A phenylalanine on a strand near the target's C-terminus, flanked by an arginine and a glycine, was the landmark of this binding site. The target was an outer membrane protein with a beta-barrel domain from Lewinellaceae, possibly just one domain of the full protein, and the binder was a 92-residue minibinder. All structures and binding outcomes here were predicted by computer, and none was measured.

Target sequence: MKSHSYLLFFSFLCFSNWANGQSAESPAAVESVYGAQIGFFGVWGYTELPLGRSVVARLEAGLDAGYRRSNDMLTGAPVIAAGPRWYYNLDKRAAKEKRIAGNAANFLSLPIAYRPGWFTLSNGDDAYTDKEITLLPTWGIRRNLGKHLNFEVGVGIGYRVRWLDFGVKRFGDVAAWVPLRIGF

Starting binder: MKQLVRIYLAQSKGKDDDFGDLVDVIDIKVKYKSEEDFRKKLEEIAKKRLKENKELFDDPFYDYANVYIRYKDGYLAAIAINPDGIEYEFVD

Co-folded model of the target and the binder:
């Protein structure tokens, strides 16, 4: 309970600070968006819902792609994620007359991702997929690519907990990722 | 007979801790002739993993090195204070 308490507390502090100082910010504001993205390690559907001028709640659902060495197989497993995303230079980009449509700016995010292990898509032998939760603080950039597309690139490091058998044994480790996505 | 197993190498402070720090995860296929042969082979695999990773016993933050082997109907837990002091438990 104590570890869950400080995670919730940290998230609340982030939202509280944003809410408390919001009205003094730039006229530029985030907008509601939805779309789909493809990256090296999965495909995702997503939406971003404004929580303030520079902060959105980002929700994602998709399939993580993985490579299993034991049978040289590409696999896919379900994942859902949610968390705040702060587009911290949106107003500066707007002031420099750069494109910000669709929330095109640099960001910091705190996604919590859950991989429930409901199924694994694979081309053959049995495959194991662990149930897991990750919290991966991420810095990144989101930019327009032509009129209809965008790309994102970022880097994150955080923590991952996996379950062997519905909570009987749990394993934690440091996790990192370098998301690279193209989408709309 | 063959069965895919997943092998977790971890460290913990308590012998019966529900939570460990993960060092490595691998998947392998195990060939066996009977259920008794299968369990014997899993024990041999766990012993080998722990002996190949002796440095885990030198980390002062942890008291135990652990191997868990997940298989279709359960898992094997191997818990060790040192490379030769291994306790095994099958959980179905």
């Amino acid at each position: 309970m104590k570890s869950h308490s400080y995670l919730l507390f940290f998230s609340f502090l982030c939202f509280s600070n944003w809410a408390n100082g919001q009205s003094a910010e730039s006229p530029a504001a985030v907008e509601s968006v939805y779309g789909a993205q493809i990256g090296f390690f999965g495909v995702w559907g997503y939406t971003e819902l404004p929580l303030g001028r520079s902060v959105v709640a980002r929700l994602e659902a998709g399939l993580d792609a993985g490579y299993r060495r034991s049978n040289d197989m590409l696999t896919g497993a379900p994942v859902i994620a949610a968390g705040p995303r702060w587009y911290y230079n949106l107003d500066k980009r707007a002031a420099k007359e750069k494109r910000i449509a669709g929330n095109a700016a640099n960001f910091l995010s705190l996604p919590i991702a859950y991989r429930p292990g409901w199924f694994t898509l694979s081309n053959g032998d049995d495959a194991y997929t662990d149930k897991e939760i990750t919290l991966l603080p991420t810095w990144g950039i989101r930019r327009n690519l032509g009129k209809h597309l965008n790309f994102e690139v970022g880097v994150g490091i955080g923590y991952r907990v996996r379950w062997l058998d519905f909570g009987v044994k749990r394993f934690g480790d440091v996790a990192a990722w370098v998301p690279l996505r193209i989408g709309f | 007979m063959k069965q895919l197993v997943r092998i977790y190498l971890a460290q913990s402070k308590g012998k019966d801790d529900d939570f460990g720090d993960l060092v490595d995860v691998i998947d392998i296929k195990v060939k066996y002739k009977s259920e008794e042969d299968f369990r014997k082979k899993l024990e041999e695999i766990a012993k080998k993993r722990l002996k190949e990773n002796k440095e885990l016993f030198d980390d002062p933050f942890y008291d135990y090195a652990n191997v868990y082997i997940r298989y279709k109907d359960g898992y094997l837990a191997a818990i060790a204070i040192n490379p030769d002091g291994i306790e095994y438990e099958f959980v179905d």

That phenylalanine was F171. The binder's Y8, A10, L22 and Y68 gathered around it, while binder residues 18 to 22 made backbone hydrogen bonds with the target's R170 and G172. The binder's first strand also reached a target loop carrying Y128 and D130. Below, all mutations belong to the binder, residues numbered above 92 belong to the target, and lower-numbered target residues are identified as such. Each trial was compared with the best design so far, called the working design.

Trial 1 combined D27E, Y71F and Y75H, and the modelled interface deteriorated. On strand 2, the longer E27 kept the salt bridge to the target's R68 and gained contacts with the target's S70 and Y128, but brought its negative charge close to D130. On strand 4, histidine lost the packing that Y75 had made against L164 and V168, while position 71 only grazed Y128 either way. The pose shifted and Y8 lost its hydrogen bond to D130. Charge repulsion and lost packing may both have contributed.

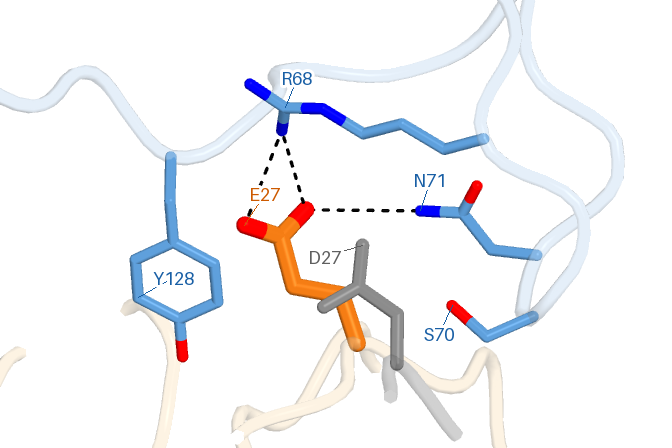
D27E beside the target's R68, S70, N71 and Y128, with the old side chain in gray, the new one in orange and target residues in blue. Throughout, dashed lines are the polar contacts of just the one model drawn; a bond that most other predictions lack is treated as absent in the text.

K29A and K72R, in trial 2, gave a predicted loss. Alanine on strand 2 could not replace the salt bridge from K29 to D125. In the loop at position 72, arginine preserved the charge, yet the backbone hydrogen bond to Y128 disappeared. L4 also let go of Y128, suggesting a looser hold on that whole target loop.

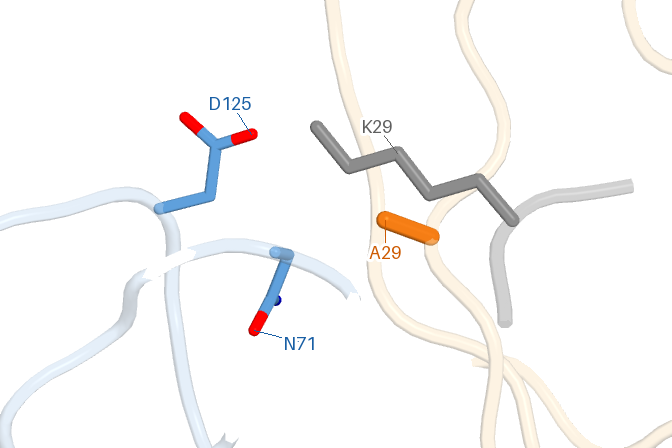
K29A with the target's N71 and D125.

Trial 3 brought Y8Q, L22W and Y68L, and the modelled interface deteriorated sharply. All three original residues had packed on F171, and Y8 had also hydrogen-bonded to D130. The variant could not be placed reliably, so its contacts were unknown. Removing two aromatic rings while adding a bulky one nearby plausibly spoiled the fit around F171.

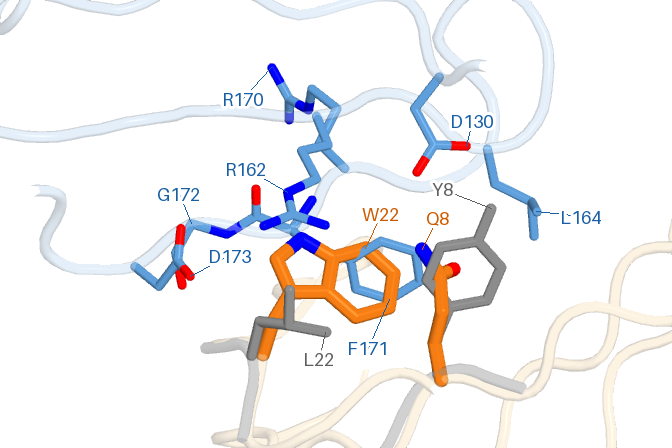
L22W and Y8Q, laid onto the earlier design's pose, near the target's D130, R162, L164 and F171.

Y8L with K29E produced a predicted loss in trial 4, again with an uncertain binding position. Leucine kept strand 1 hydrophobic but lacked the hydroxyl that tyrosine offered D130. Glutamate put a negative charge where lysine had paired with the acidic D125. Either change could have been responsible.

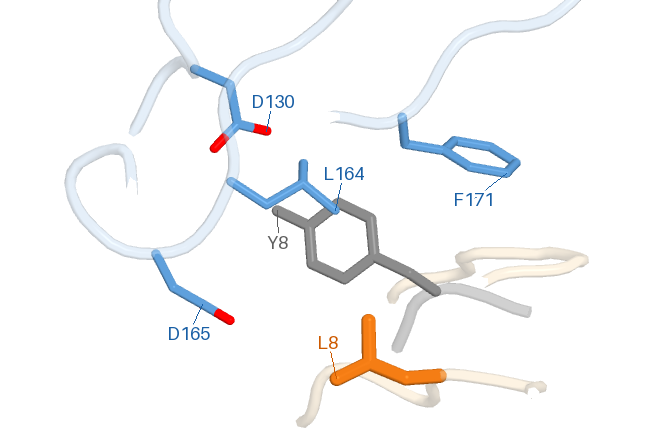
Y8L with the target's D130, L164, D165 and F171.

Trial 5 paired D18E with G20D and gave a large predicted gain. Glycine at position 20, on strand 2, had offered only backbone hydrogen bonds to R170 and G172. Aspartate kept these, packed on K169 and F171, and formed a salt bridge with K169. In the preceding loop, E18 kept its backbone bond to R170 and added a salt bridge to it, along with packing on V168. Y68 also gained a hydrogen bond to K169. Acidic side chains appeared to suit this basic stretch of the target, and both mutations entered the working design.

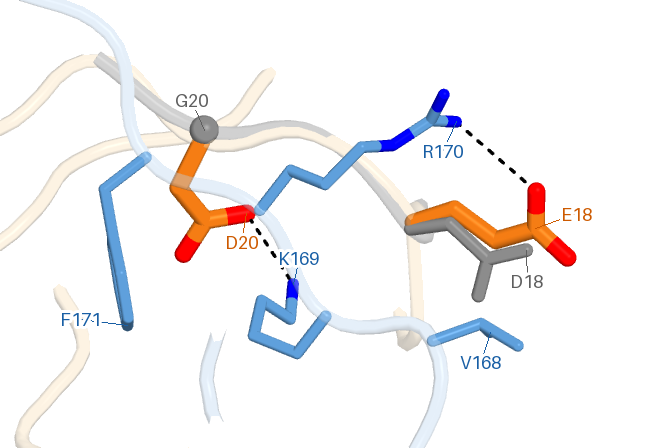
G20D and D18E with the target's V168, K169, R170 and F171.

With L4F, L22Q and R70Q in trial 6, the modelled interface deteriorated. F4 touched the target's N71 in place of D126 and Y128. Q22 hydrogen-bonded to D173 but gave up leucine's packing on R162 and F171. On strand 3, neutral Q70 retained only a contact with L164, losing arginine's salt bridges to D130 and D165. The new polar contact apparently did not make up for the lost packing and charge pairing.

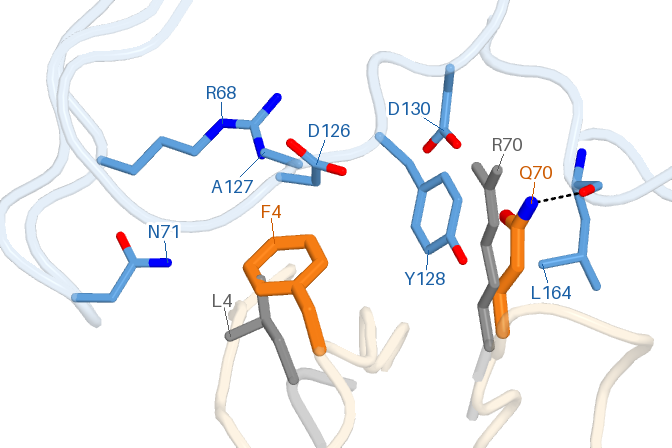
R70Q and L4F near the target's N71, D126, Y128, D130 and L164.

Q11M and K47E left the modelled interface essentially unchanged in trial 7. Neither position, on strand 1 and the helix respectively, made a lasting contact with the target before or after, which probably explained the indifference. The mutations were not kept.

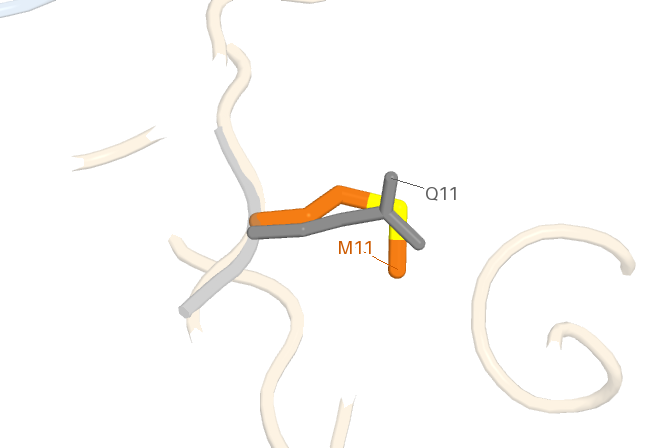
Q11M, with no target residue close enough to be drawn.

Trial 8 introduced M1G, E18D and K72V, and the modelled interface improved. Position 1 stayed clear of the target. D18 kept its backbone bond and its packing on V168 but lost the salt bridge to R170. V72 brushed F166 and no longer bonded to Y128. Elsewhere, L4 lost Y128 and R70 lost its bridge to D130, so the contacts did not explain the gain. All three mutations were carried forward. Because position 18 was back to its starting residue, G20D now looked the likelier source of the gain in trial 5.

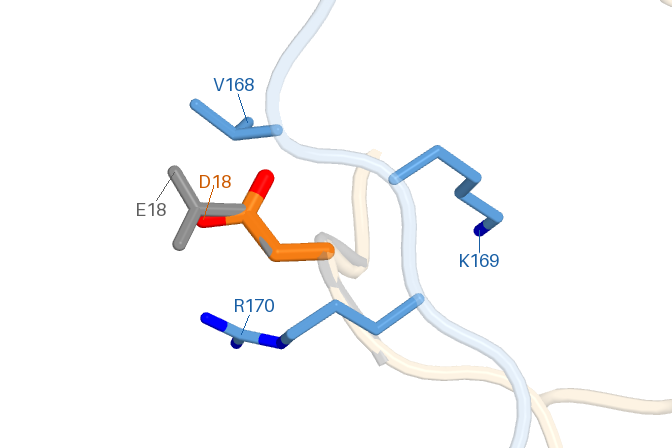
E18D with the target's V168, K169 and R170.

In trial 9, F19L, D21P and Y68F brought no appreciable predicted change. On strand 2, the smaller L19 still packed on R170 and F171 but no longer reached Y159, V161 or G172. Position 21 remained at the fringe of the interface. On strand 3, F68 lost the hydrogen bond to K169 while keeping its packing on L164, K169 and F171, suggesting that the ring mattered more than the hydroxyl. The working design stayed as it was.

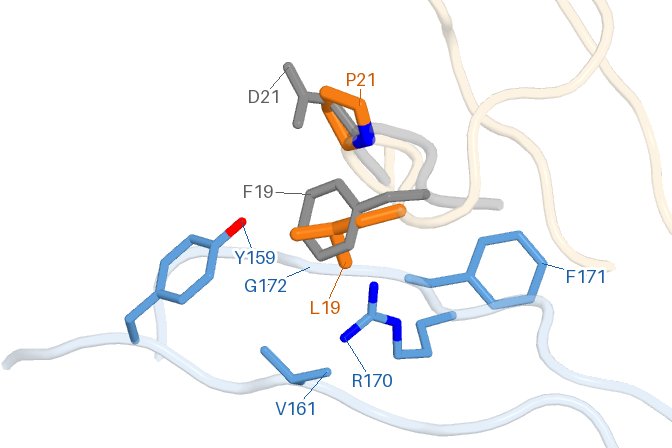
F19L and D21P with the target's Y159, V161, R170, F171 and G172.

A large predicted loss followed D27L and Y75R in trial 10. Leucine packed on the target's R68 and M73 but could not pair with the arginine's charge as aspartate had. R75 merely skimmed F166, where tyrosine had packed on both L164 and F166. As in trial 1, losing tyrosine meant losing this hydrophobic contact, although position 27 changed both times too, so the effects could not be separated.

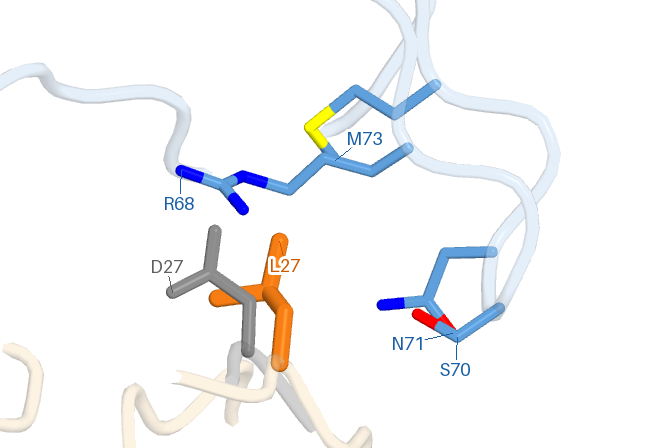
D27L with the target's R68, S70, N71 and M73.

Trial 11 made L4I and Y68R, and the modelled interface deteriorated markedly. Isoleucine kept leucine's contact with the target's M73 but lost D126. The binder's new R68 still packed on K169 and F171, but it lost L164 and the hydrogen bond, and set a positive charge beside K169. Given that phenylalanine had been tolerated here, repulsion and the missing ring were plausible causes, though L4I may have shared in the loss.

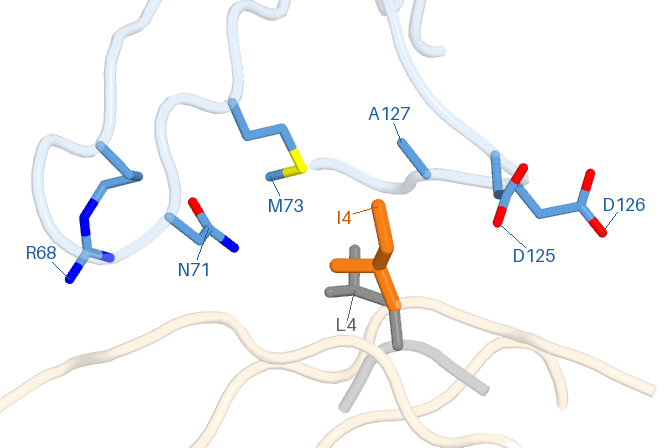
L4I near the target's N71, M73, D125 and D126.

L4A, Y8P and D18E together caused a large predicted loss in trial 12. No dependable pose emerged. Alanine shortened the side chain that had reached the target's M73 and D126. Proline removed the ring and hydroxyl of Y8, and its lack of a backbone NH could have disrupted strand 1. E18 had been part of an earlier working design, making it the least likely cause.

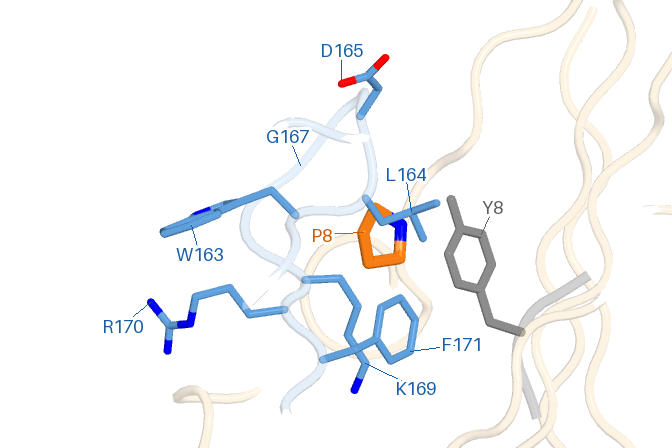
Y8P, laid onto the earlier design's pose, near the target's L164, D165, K169 and F171.

Trial 13 tested D18Q, R70V and G74M, and the predicted loss was large. The variant's position on the target was unresolved. Valine was too short and nonpolar to reproduce R70's reach across Y128 and L164 or its salt bridge to D165. Glutamine removed a negative charge near the target's basic stretch, and methionine added bulk on strand 4, where glycine had lain just within reach of F166. Any of these could have contributed.

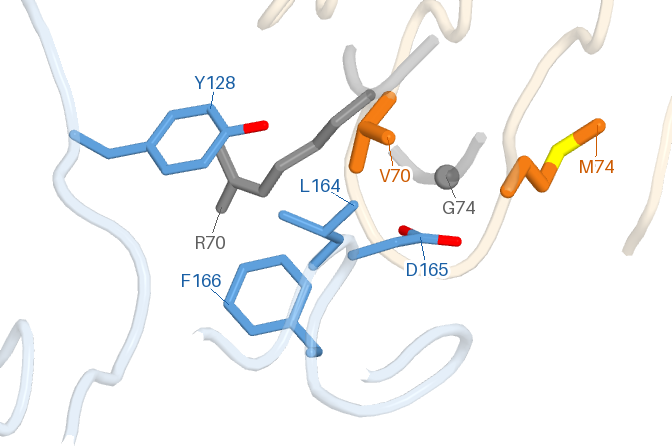
R70V and G74M with the target's Y128, L164, D165 and F166.

With R6E, Y8A and A10L in trial 14, the modelled interface deteriorated severely. These side chains lined one face of strand 1. R6 had hydrogen-bonded to Y128 and formed a salt bridge with D130, which glutamate would be expected to repel. Y8A removed another partner of D130, and A10L may have crowded F171. Without a trustworthy pose, these remained inferences.

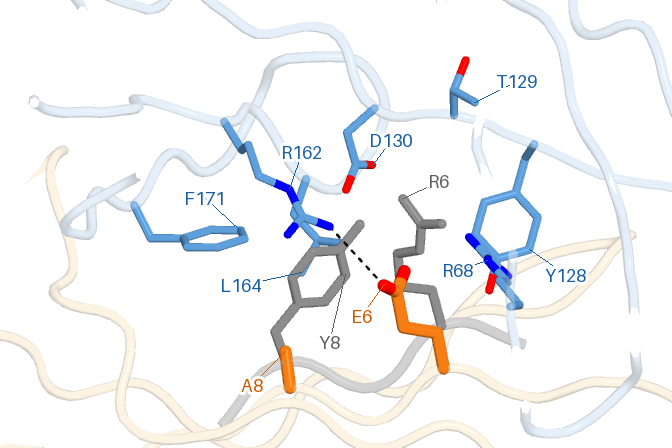
R6E and Y8A near the target's Y128, D130, R162, L164 and F171.

Trial 15 combined L22R, R70K and D73S for a large predicted loss. R22 gained a salt bridge to D173, but lost leucine's packing on F171 and sat near the like charges of R160 and R162. K70 preserved the bridge to D165 but no longer touched Y128, and the loop residue S73 lost a marginal contact with F166. As with glutamine in trial 6, engaging D173 from position 22 seemed a poor exchange for covering F171.

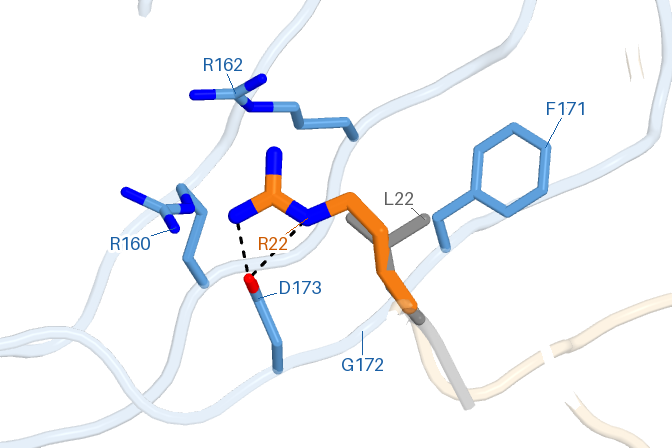
L22R with the target's R160, R162, F171, G172 and D173.

A10R and Y68R, in trial 16, made the modelled interface deteriorate steeply. Both original residues had packed on F171, and the variant found no well-defined placement. Long, positive side chains probably fitted poorly on a hydrophobic patch bordered by K169 and R170, consistent with the Y68R variant of trial 11.

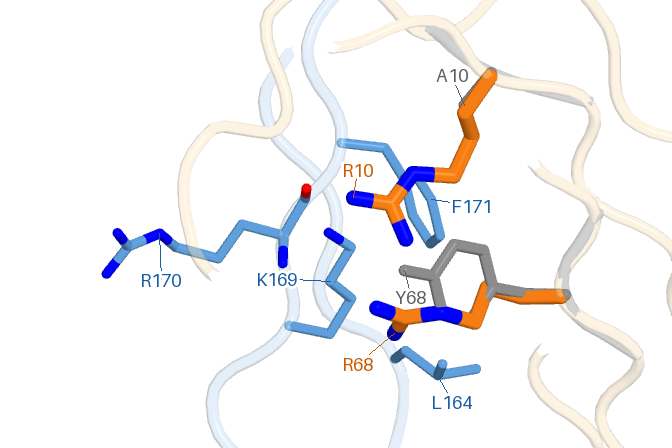
Y68R and A10R, laid onto the earlier design's pose, with the target's L164, K169, R170 and F171.

Trial 17 made Y8L, L22N and I28Y, and the result was a large predicted loss. Its contacts could not be assigned with confidence. I28, on strand 2, had made no stable target contact, so tyrosine there may have affected the binder's own fold. The other mutations removed the hydroxyl that bonded to D130 and a hydrophobic partner of F171, the more direct explanations.

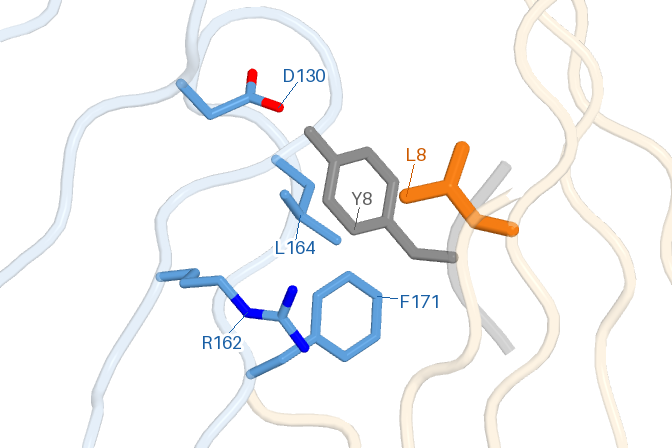
Y8L with the target's D130, R162, L164 and F171.

The best design overall was the one from trial 8, which differed from the start by M1G, G20D and K72V. Its interface was modelled with confidence and represented a large predicted gain over the starting binder.

Final binder: GKQLVRIYLAQSKGKDDDFDDLVDVIDIKVKYKSEEDFRKKLEEIAKKRLKENKELFDDPFYDYANVYIRYVDGYLAAIAINPDGIEYEFVD

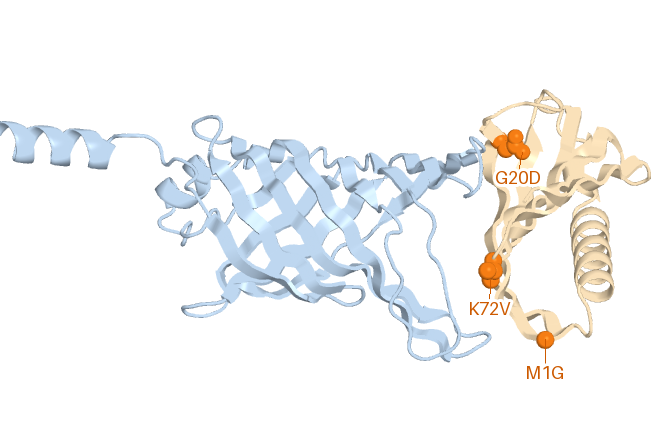
The whole final complex, with the target in pale blue, the binder in pale orange and the side chains that differ from the start as orange spheres.

No trial changed a single residue, so the preferences were drawn from patterns across variants. The predictions favored a binder that paired its backbone with the target's R170 and G172 and covered F171 and L164 with well-fitted hydrophobic groups: tyrosine at 8, a small alanine at 10, leucine at 22 and an aromatic ring at 68, with Y75 extending the cover to F166. Around that core they favored complementary charges, above all aspartate at 20 for K169, along with D27 for the target's R68, R6 for D130 and R70 for D165. Leucine at 4 was preferred at the edge, while positions 11, 19, 21 and 47 tolerated the changes tried. The predictions argued against replacing Y8, putting positive charge near K169 or at position 22, and trading hydrophobic packing on F171 for a new polar contact.